# Tuning a nanobody against TsaB, mutation by mutation

The target was TsaB, the type 1 dimerization subunit of the tRNA (adenosine(37)-N6)-threonylcarbamoyltransferase complex, from a Planctomycetota bacterium.

Target sequence: MLLAFESIARTASACLVDAAGREVAFADLAGGEAERGLVSLLDGLIRAHGLPTELAVAAGPGSFTGLRIGVVAARTLGWIEHLPVHAVDSLAARAAEAGDGLWWVLISLKRDTTFHGLFRVQGGVVETLQPTVAALDAAAAILHPLTAQAVAIGPALSSKPDLASRWCPGIALGEVAQLTARGVARLARQVPPQAWDKILPAYHQASAPELQRARAAQTQPPNPSQLSP

Starting nanobody, numbered sequentially along the chain: QVQLVETGGGLVQAGGSLRLSCAASGNISRLAAMGWYRQAPGKQRELVAAIISSGDTNYADSVQGRFTISRDNAKNAVYLQMNSLTPEDTAVYFCNAAAAYEPFSEEPYAYWGQGTQVTVSS

Every structure and binding outcome here is a computed prediction, with no laboratory measurement behind it.

## Variant 1: I52L

With I52L in CDR2, computed binding went up, and this variant became the running best. The nanobody's Ile52 had rested against His144 in a target loop, and Leu52 did the same. Leucine is just as large and hydrophobic but branches one carbon farther from the backbone, which may have suited the histidine ring better. The contacts alone did not explain the gain.

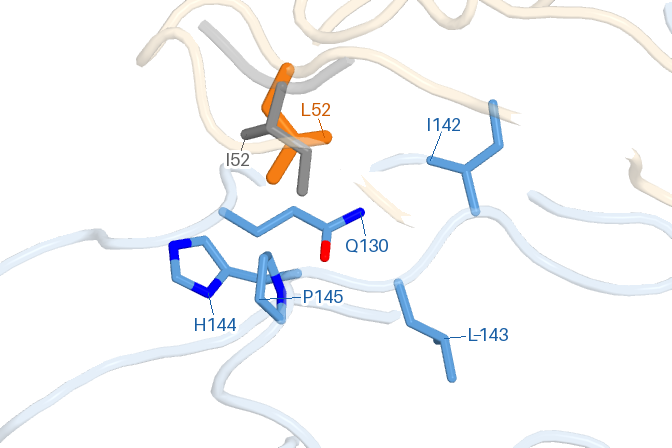
I52L beside target residues Gln130 and Ile142 to Pro145, with the old side chain in gray, the new one in orange and the target in blue. Each close-up shows one of several predicted models, with close polar atoms joined by dashes; a bond that most other predictions lack is treated as absent in the text.

## Variant 2: D56S

Computed binding went down with D56S, also in CDR2, so the running best stood. The nanobody's Asp56 had hydrogen-bonded to target His144 and leaned on Pro145. Serine kept the proline contact but lost the bond, probably because it is shorter and uncharged. A new contact between framework Leu47 and target Ala140 did not make up the difference.

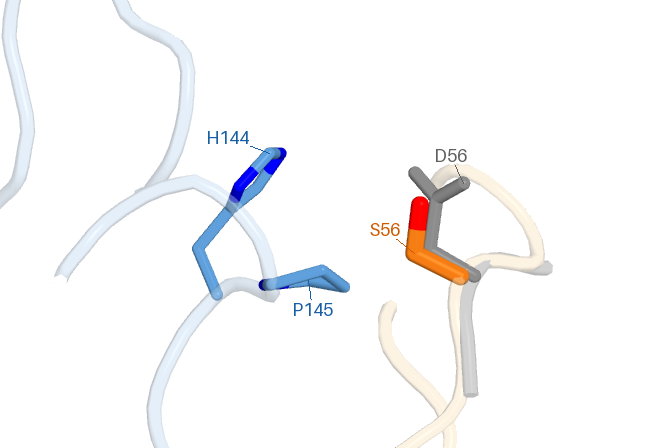
D56S with the target's His144 and Pro145.

## Variant 3: A50L

The CDR2 mutation A50L sent computed binding sharply down and was discarded. The nanobody's Ala50 had sat against target Ile142, whereas the leucine variant could not be placed reliably on the target. A larger hydrophobic group can help where there is a cavity to fill, but here a methyl group may already have used the available room.

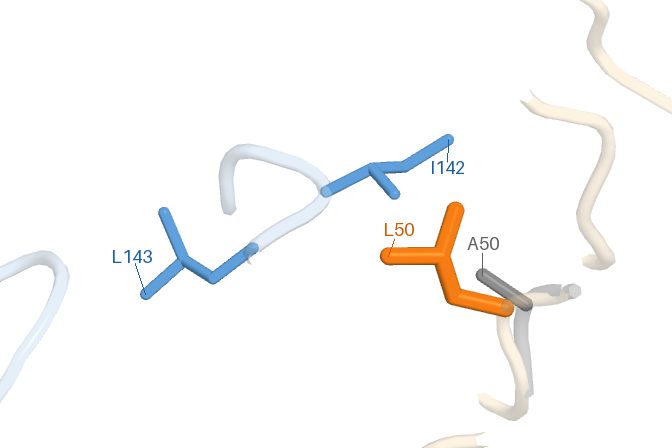
A50L laid onto the earlier design's pose, near target Ile142 and Leu143.

## Variant 4: Y101N

Y101N, in CDR3, brought a steep fall in computed binding and was dropped. The nanobody's Tyr101 had lain against target Gly60, Pro61 and Thr132 and hydrogen-bonded to the backbone of Ala59, while its own backbone paired with that of Thr132. With asparagine, the binding geometry became uncertain. A short amide probably could not span these two target loops as tyrosine had.

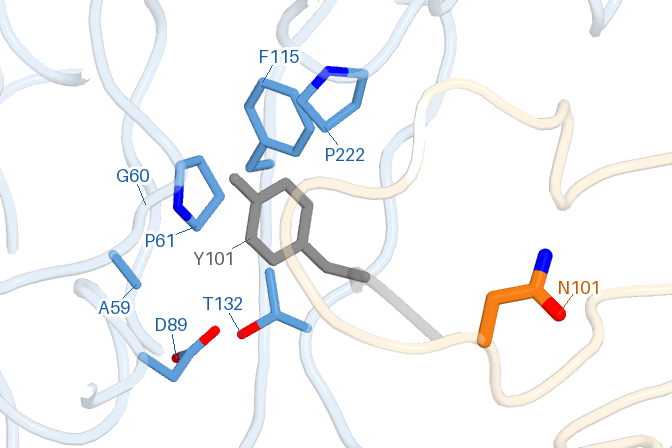
Y101N laid onto the earlier design's pose, with target residues including Ala59, Gly60, Pro61 and Thr132.

## Variant 5: Y101P

Computed binding went far down with Y101P, which was set aside. No dependable arrangement of the complex emerged. Proline lacks tyrosine's reach toward target Gly60 and Pro61. It also restricts the backbone and has no amide hydrogen to donate, which could have disturbed the pairing with target Thr132.

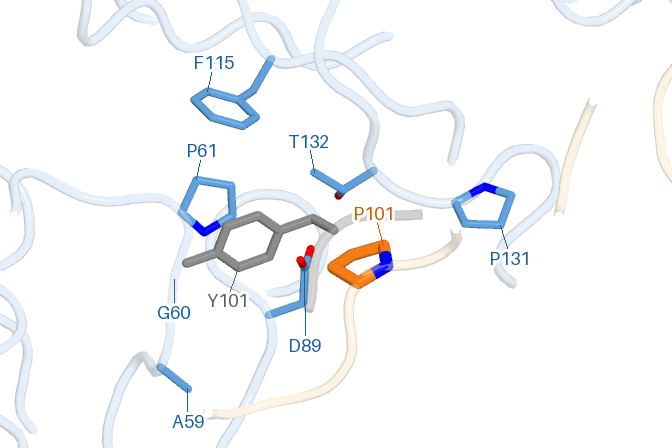
Y101P among target residues including Ala59, Gly60, Pro61, Pro131 and Thr132.

## Variant 6: Y101L

Y101L lowered computed binding greatly, leaving the running best in place. Leucine offered a sizeable hydrophobic side chain and an ordinary backbone, yet the prediction did not settle on a trustworthy complex. Hydrophobicity alone was apparently insufficient beside target Gly60 and Pro61, where tyrosine had supplied both a flat face and a polar tip.

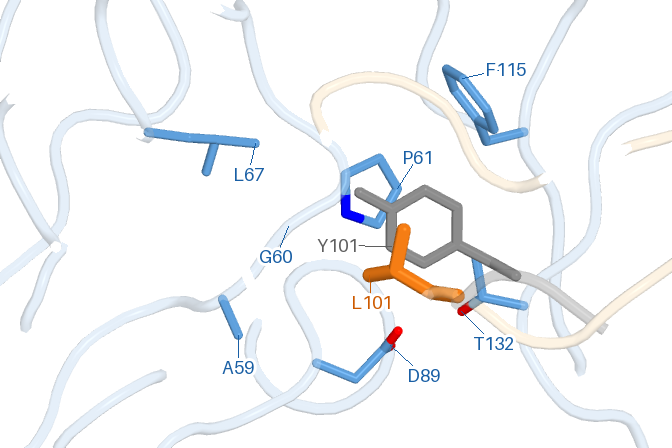
Y101L with target residues including Ala59, Gly60, Pro61, Phe115 and Thr132.

## Variant 7: D56Y/P103W

The pair D56Y/P103W took computed binding down and was not kept. In CDR2, Tyr56 touched target His144 and Pro145 but lacked aspartate's hydrogen bond. In CDR3, Pro103 had met only target Ala59, while Trp103 also reached Val57, Val71, Ala87 and Ile199. The nanobody's Phe104 picked up target Pro201 too.

The broader hydrophobic contact brought no net benefit. The missing bond was a plausible cause, as in D56S, but the two mutations' effects could not be separated.

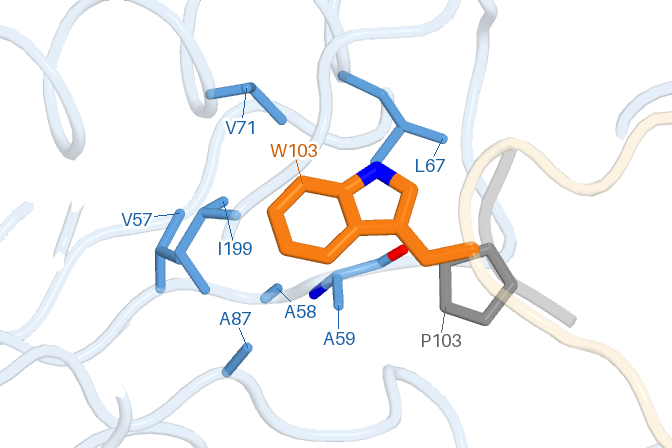
The P103W mutation with target residues including Val57, Ala59, Val71, Ala87 and Ile199.

## Variant 8: A100F

After A100F in CDR3, computed binding dropped heavily, and alanine was retained. The nanobody's Ala100 and its replacement both touched target Pro131, so the ring found no new partner. Its bulk may have strained the loop right beside the nanobody's Tyr101, although the contacts gave no clear reason for so large a loss.

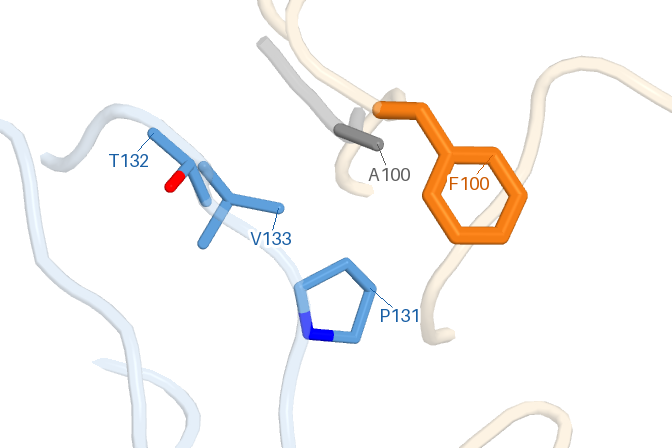
A100F next to target Pro131, Thr132 and Val133.

## Variant 9: Y101T/F104Y

Combining Y101T/F104Y in CDR3 drove computed binding a long way down, and neither mutation was carried forward. The nanobody's Phe104 had occupied a hydrophobic patch formed by target Ala59, Leu67, Val71 and Leu200, while the variant's position on the target was unresolved. A hydroxyl might be costly to bury in that patch. However, the earlier replacements of Tyr101 suggested that threonine alone could account for the fall.

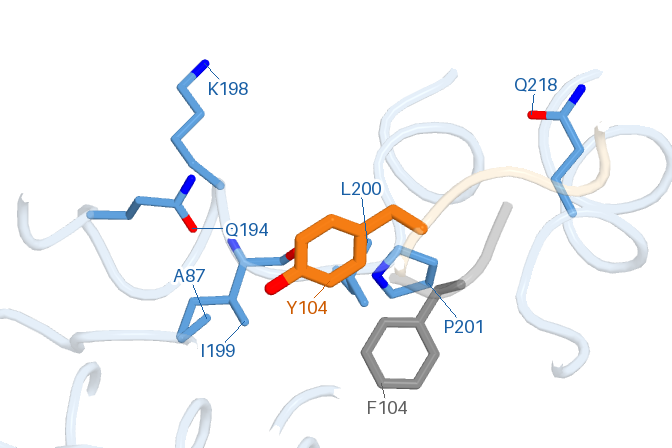
The F104Y mutation laid onto the earlier design's pose, with target residues including Ala87, Ile199, Leu200 and Pro201.

## Variant 10: P103V

Computed binding declined with P103V, so the running best was unchanged. Valine kept proline's contact with target Ala59 and added Leu200. Elsewhere, the nanobody's Val92 met target Pro224 and its Pro108 met Arg215, but Ala100 lost touch with Pro131. Proline may have been useful mainly for holding CDR3 in shape, which would also fit the result with tryptophan.

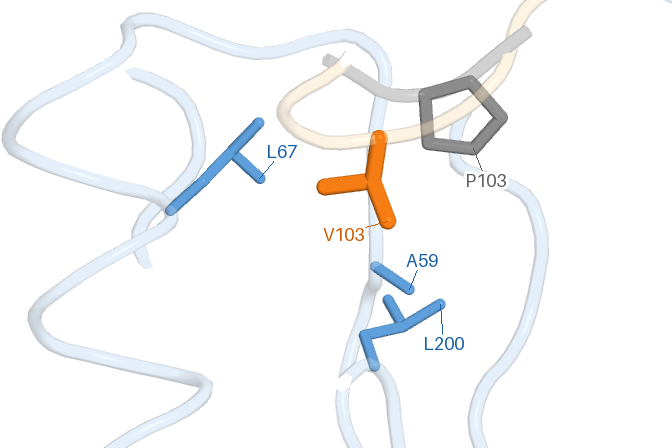
P103V with target Ala59, Leu67 and Leu200.

## Variant 11: E106R

E106R, a charge reversal in CDR3, left computed binding about level and was not adopted. In the running best, Glu106 had no consistent partner on the target. Arg106 reached target Tyr203 and His204, the nanobody shifted its position, and its Phe104 gained a contact with Ala87. The site seemed to tolerate either charge, but the new contacts gave no net advantage.

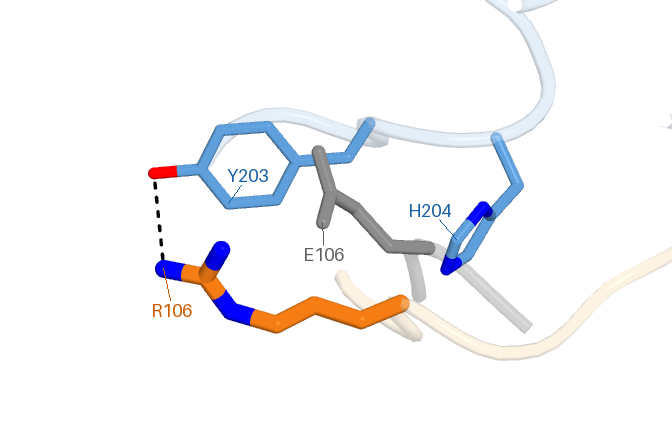
E106R near target Tyr203 and His204, with the old nanobody laid onto the new pose.

## Variant 12: D56K/A110P

With D56K/A110P, computed binding fell steeply, and both mutations were dropped. The variant had no reliably predicted binding mode. Lysine removed the carboxylate that had suited target His144 and put a positive charge in its place. Ala110 in CDR3 had made no lasting target contact, but proline there could have distorted the loop's base. Either mutation, or both, might have been responsible.

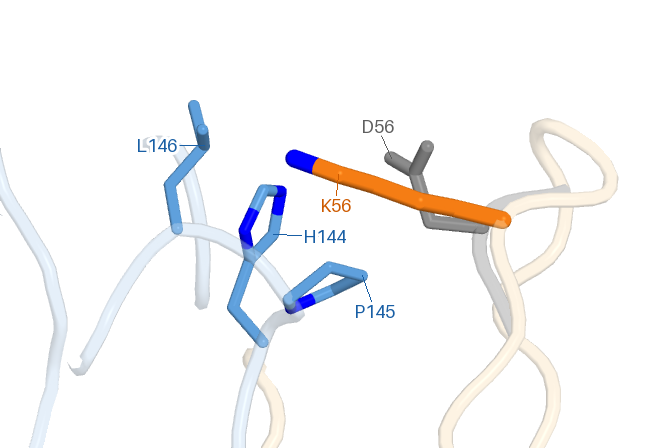
The D56K mutation laid onto the earlier design's pose, beside target His144, Pro145 and Leu146.

## Variant 13: A98Q/E106D

A98Q/E106D, both in CDR3, sent computed binding sharply up and joined I52L in the new running best. The nanobody's Ala98 had only grazed target Val133, while the longer Gln98 lay against both Val133 and Ile142. Asp106 brushed Leu211 and Arg215 in a target helix, where Glu106 had had no regular partner.

Hydrogen bonds also appeared from the backbone of the nanobody's Glu107 to target Arg215, and from framework Trp112 to the backbone of target Thr219. Glutamine may have filled a gap while the shorter acid helped the loop settle against the helix. Neither was tested alone, so the credit belonged to the pair.

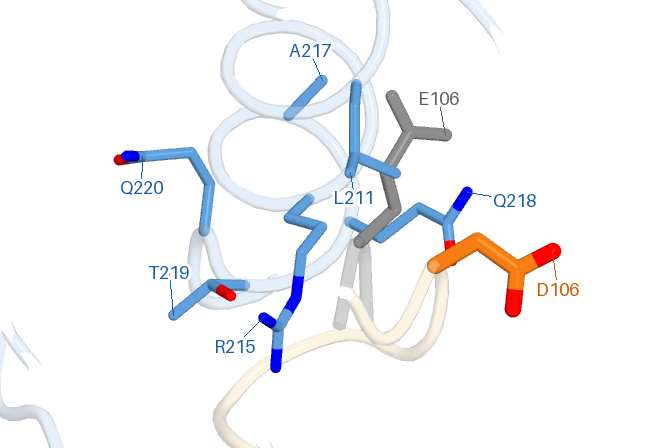
The E106D mutation with target residues including Leu211, Arg215, Gln218 and Thr219.

## Variant 14: L52Y

Computed binding went far down with L52Y, and leucine stayed. In the running best, Leu52 touched target Gln130 and His144. Tyrosine kept those contacts, extended to Ile142, Leu143 and Pro145, and hydrogen-bonded to the target backbone from Ile142 through His144. Meanwhile, the nanobody's Ala33 in CDR1 lost its contact with Ile142.

On contacts alone, this looked like an improvement. The large ring may have wedged into the loop at the expense of the surrounding fit, but the cause remained uncertain.

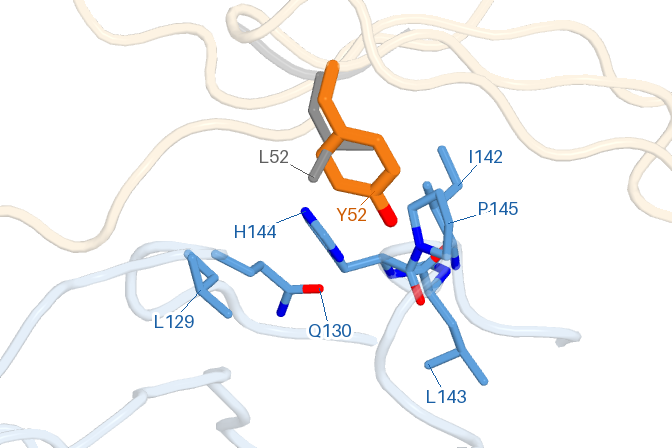
L52Y with target residues including Gln130, Ile142, Leu143, His144 and Pro145.

## Variant 15: Y101F/S105D

Y101F/S105D cut computed binding severely and was not retained. Phe101 preserved the contacts with target Gly60, Pro61 and Thr132, including the backbone pairing, but lost the one Tyr101 now made with Phe115. The backbone of the nanobody's Ser105 had hydrogen-bonded to target Arg215, whereas Asp105 made no stable contact. The nanobody's Tyr109 also lost touch with that arginine.

An acid near an arginine thus did not guarantee a salt bridge. A third consecutive acid, ahead of Asp106 and Glu107, may have reshaped CDR3, though the missing tyrosine hydroxyl could also have mattered.

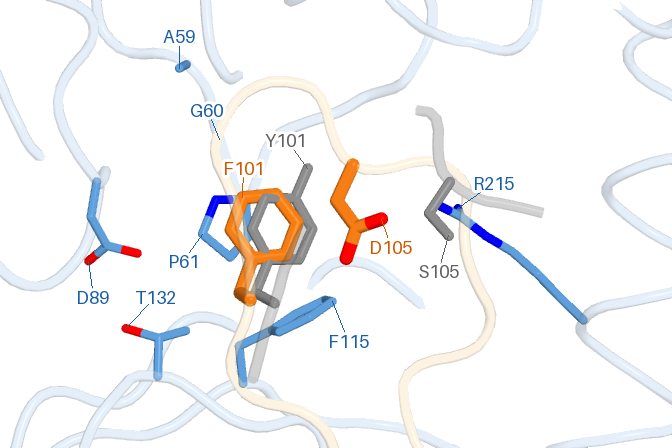
Y101F/S105D with target residues including Gly60, Pro61, Phe115, Thr132 and Arg215.

## Variant 16: Q98A/Y101G

A large drop in computed binding followed Q98A/Y101G, and the running best held. The complex could no longer be modelled with confidence. Alanine removed the reach that had linked target Val133 and Ile142, while glycine removed the ring that had met Gly60, Pro61, Phe115 and Thr132. Given the earlier results at nanobody position 101, this loss said little about Gln98 by itself.

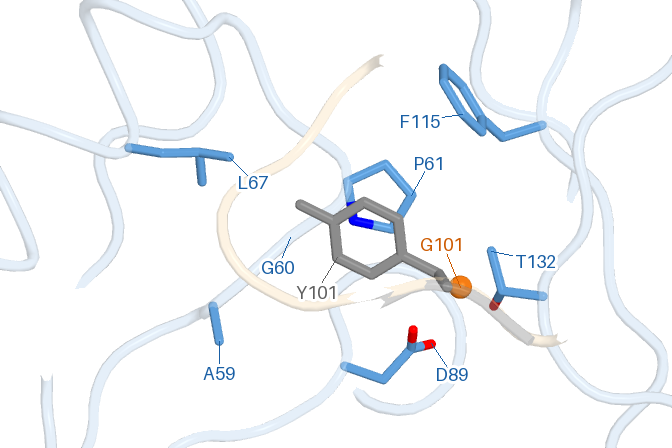
The Y101G mutation with target residues including Gly60, Pro61, Phe115 and Thr132.

## Variant 17: T57K

Computed binding hardly moved with T57K in CDR2, and threonine was kept. The nanobody's Thr57 and its replacement each only skimmed target Pro145. The side chain probably faced solvent at the rim of the interface, where extra length and charge made little difference.

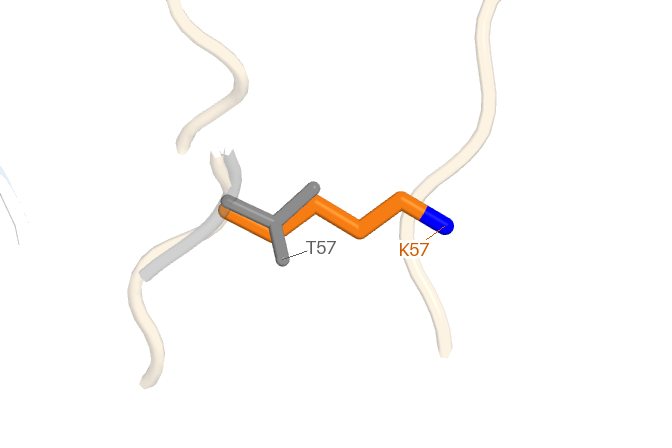
T57K, with no target residue close enough to be drawn.

## What the predictions favor against TsaB

The best design overall was variant 13, carrying I52L/A98Q/E106D. Its computed binding was far above the starting nanobody's, and its interface was predicted with confidence.

Final sequence: QVQLVETGGGLVQAGGSLRLSCAASGNISRLAAMGWYRQAPGKQRELVAAILSSGDTNYADSVQGRFTISRDNAKNAVYLQMNSLTPEDTAVYFCNAQAAYEPFSDEPYAYWGQGTQVTVSS

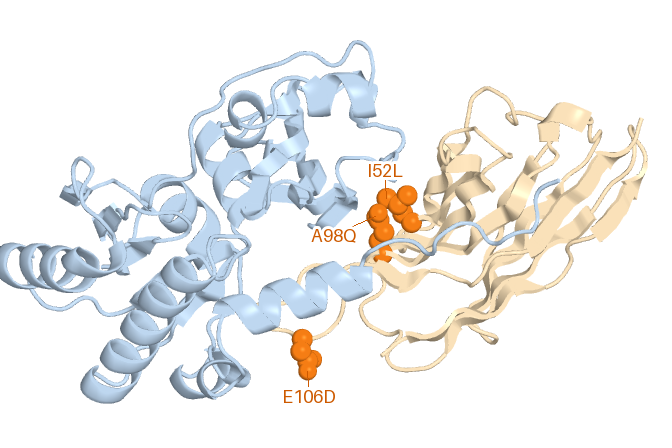
The whole final complex, with the target in pale blue, the nanobody in pale orange and the side chains that differ from the start as orange spheres.

In CDR3, the predictions favored tyrosine at 101, lying against target Gly60, Pro61 and Phe115 and pairing backbones with Thr132. Every variant that replaced it fell far, although some carried a second mutation. It was best flanked by a small Ala100 and a rigid Pro103, with Phe104 in the hydrophobic patch of target Leu67, Val71 and Leu200. Gln98 and Asp106 were favored together, in a loop whose backbone bonded to target Arg215 at Ser105 and Glu107.

Along the target loop from Ala140 to Pro145, the preferred nanobody residues were a small Ala50 against Ile142, a medium-sized aliphatic Leu52 against His144, and Asp56 to hydrogen-bond with that histidine. Asn58 and framework Tyr37 bonded to the loop's backbone. Framework Gln39, Arg45, Phe94 and Trp112 met the target's proline-rich tail, but none of these supporting residues was varied.

The predictions argued against extra bulk at nanobody positions 50, 52 and 100, and against giving up Asp56, Tyr101 or Pro103. A positive charge at 57 or 106 bought nothing. Added contacts often came with lower computed binding, so the designs to favor were those that kept the existing fit and hydrogen bonds intact.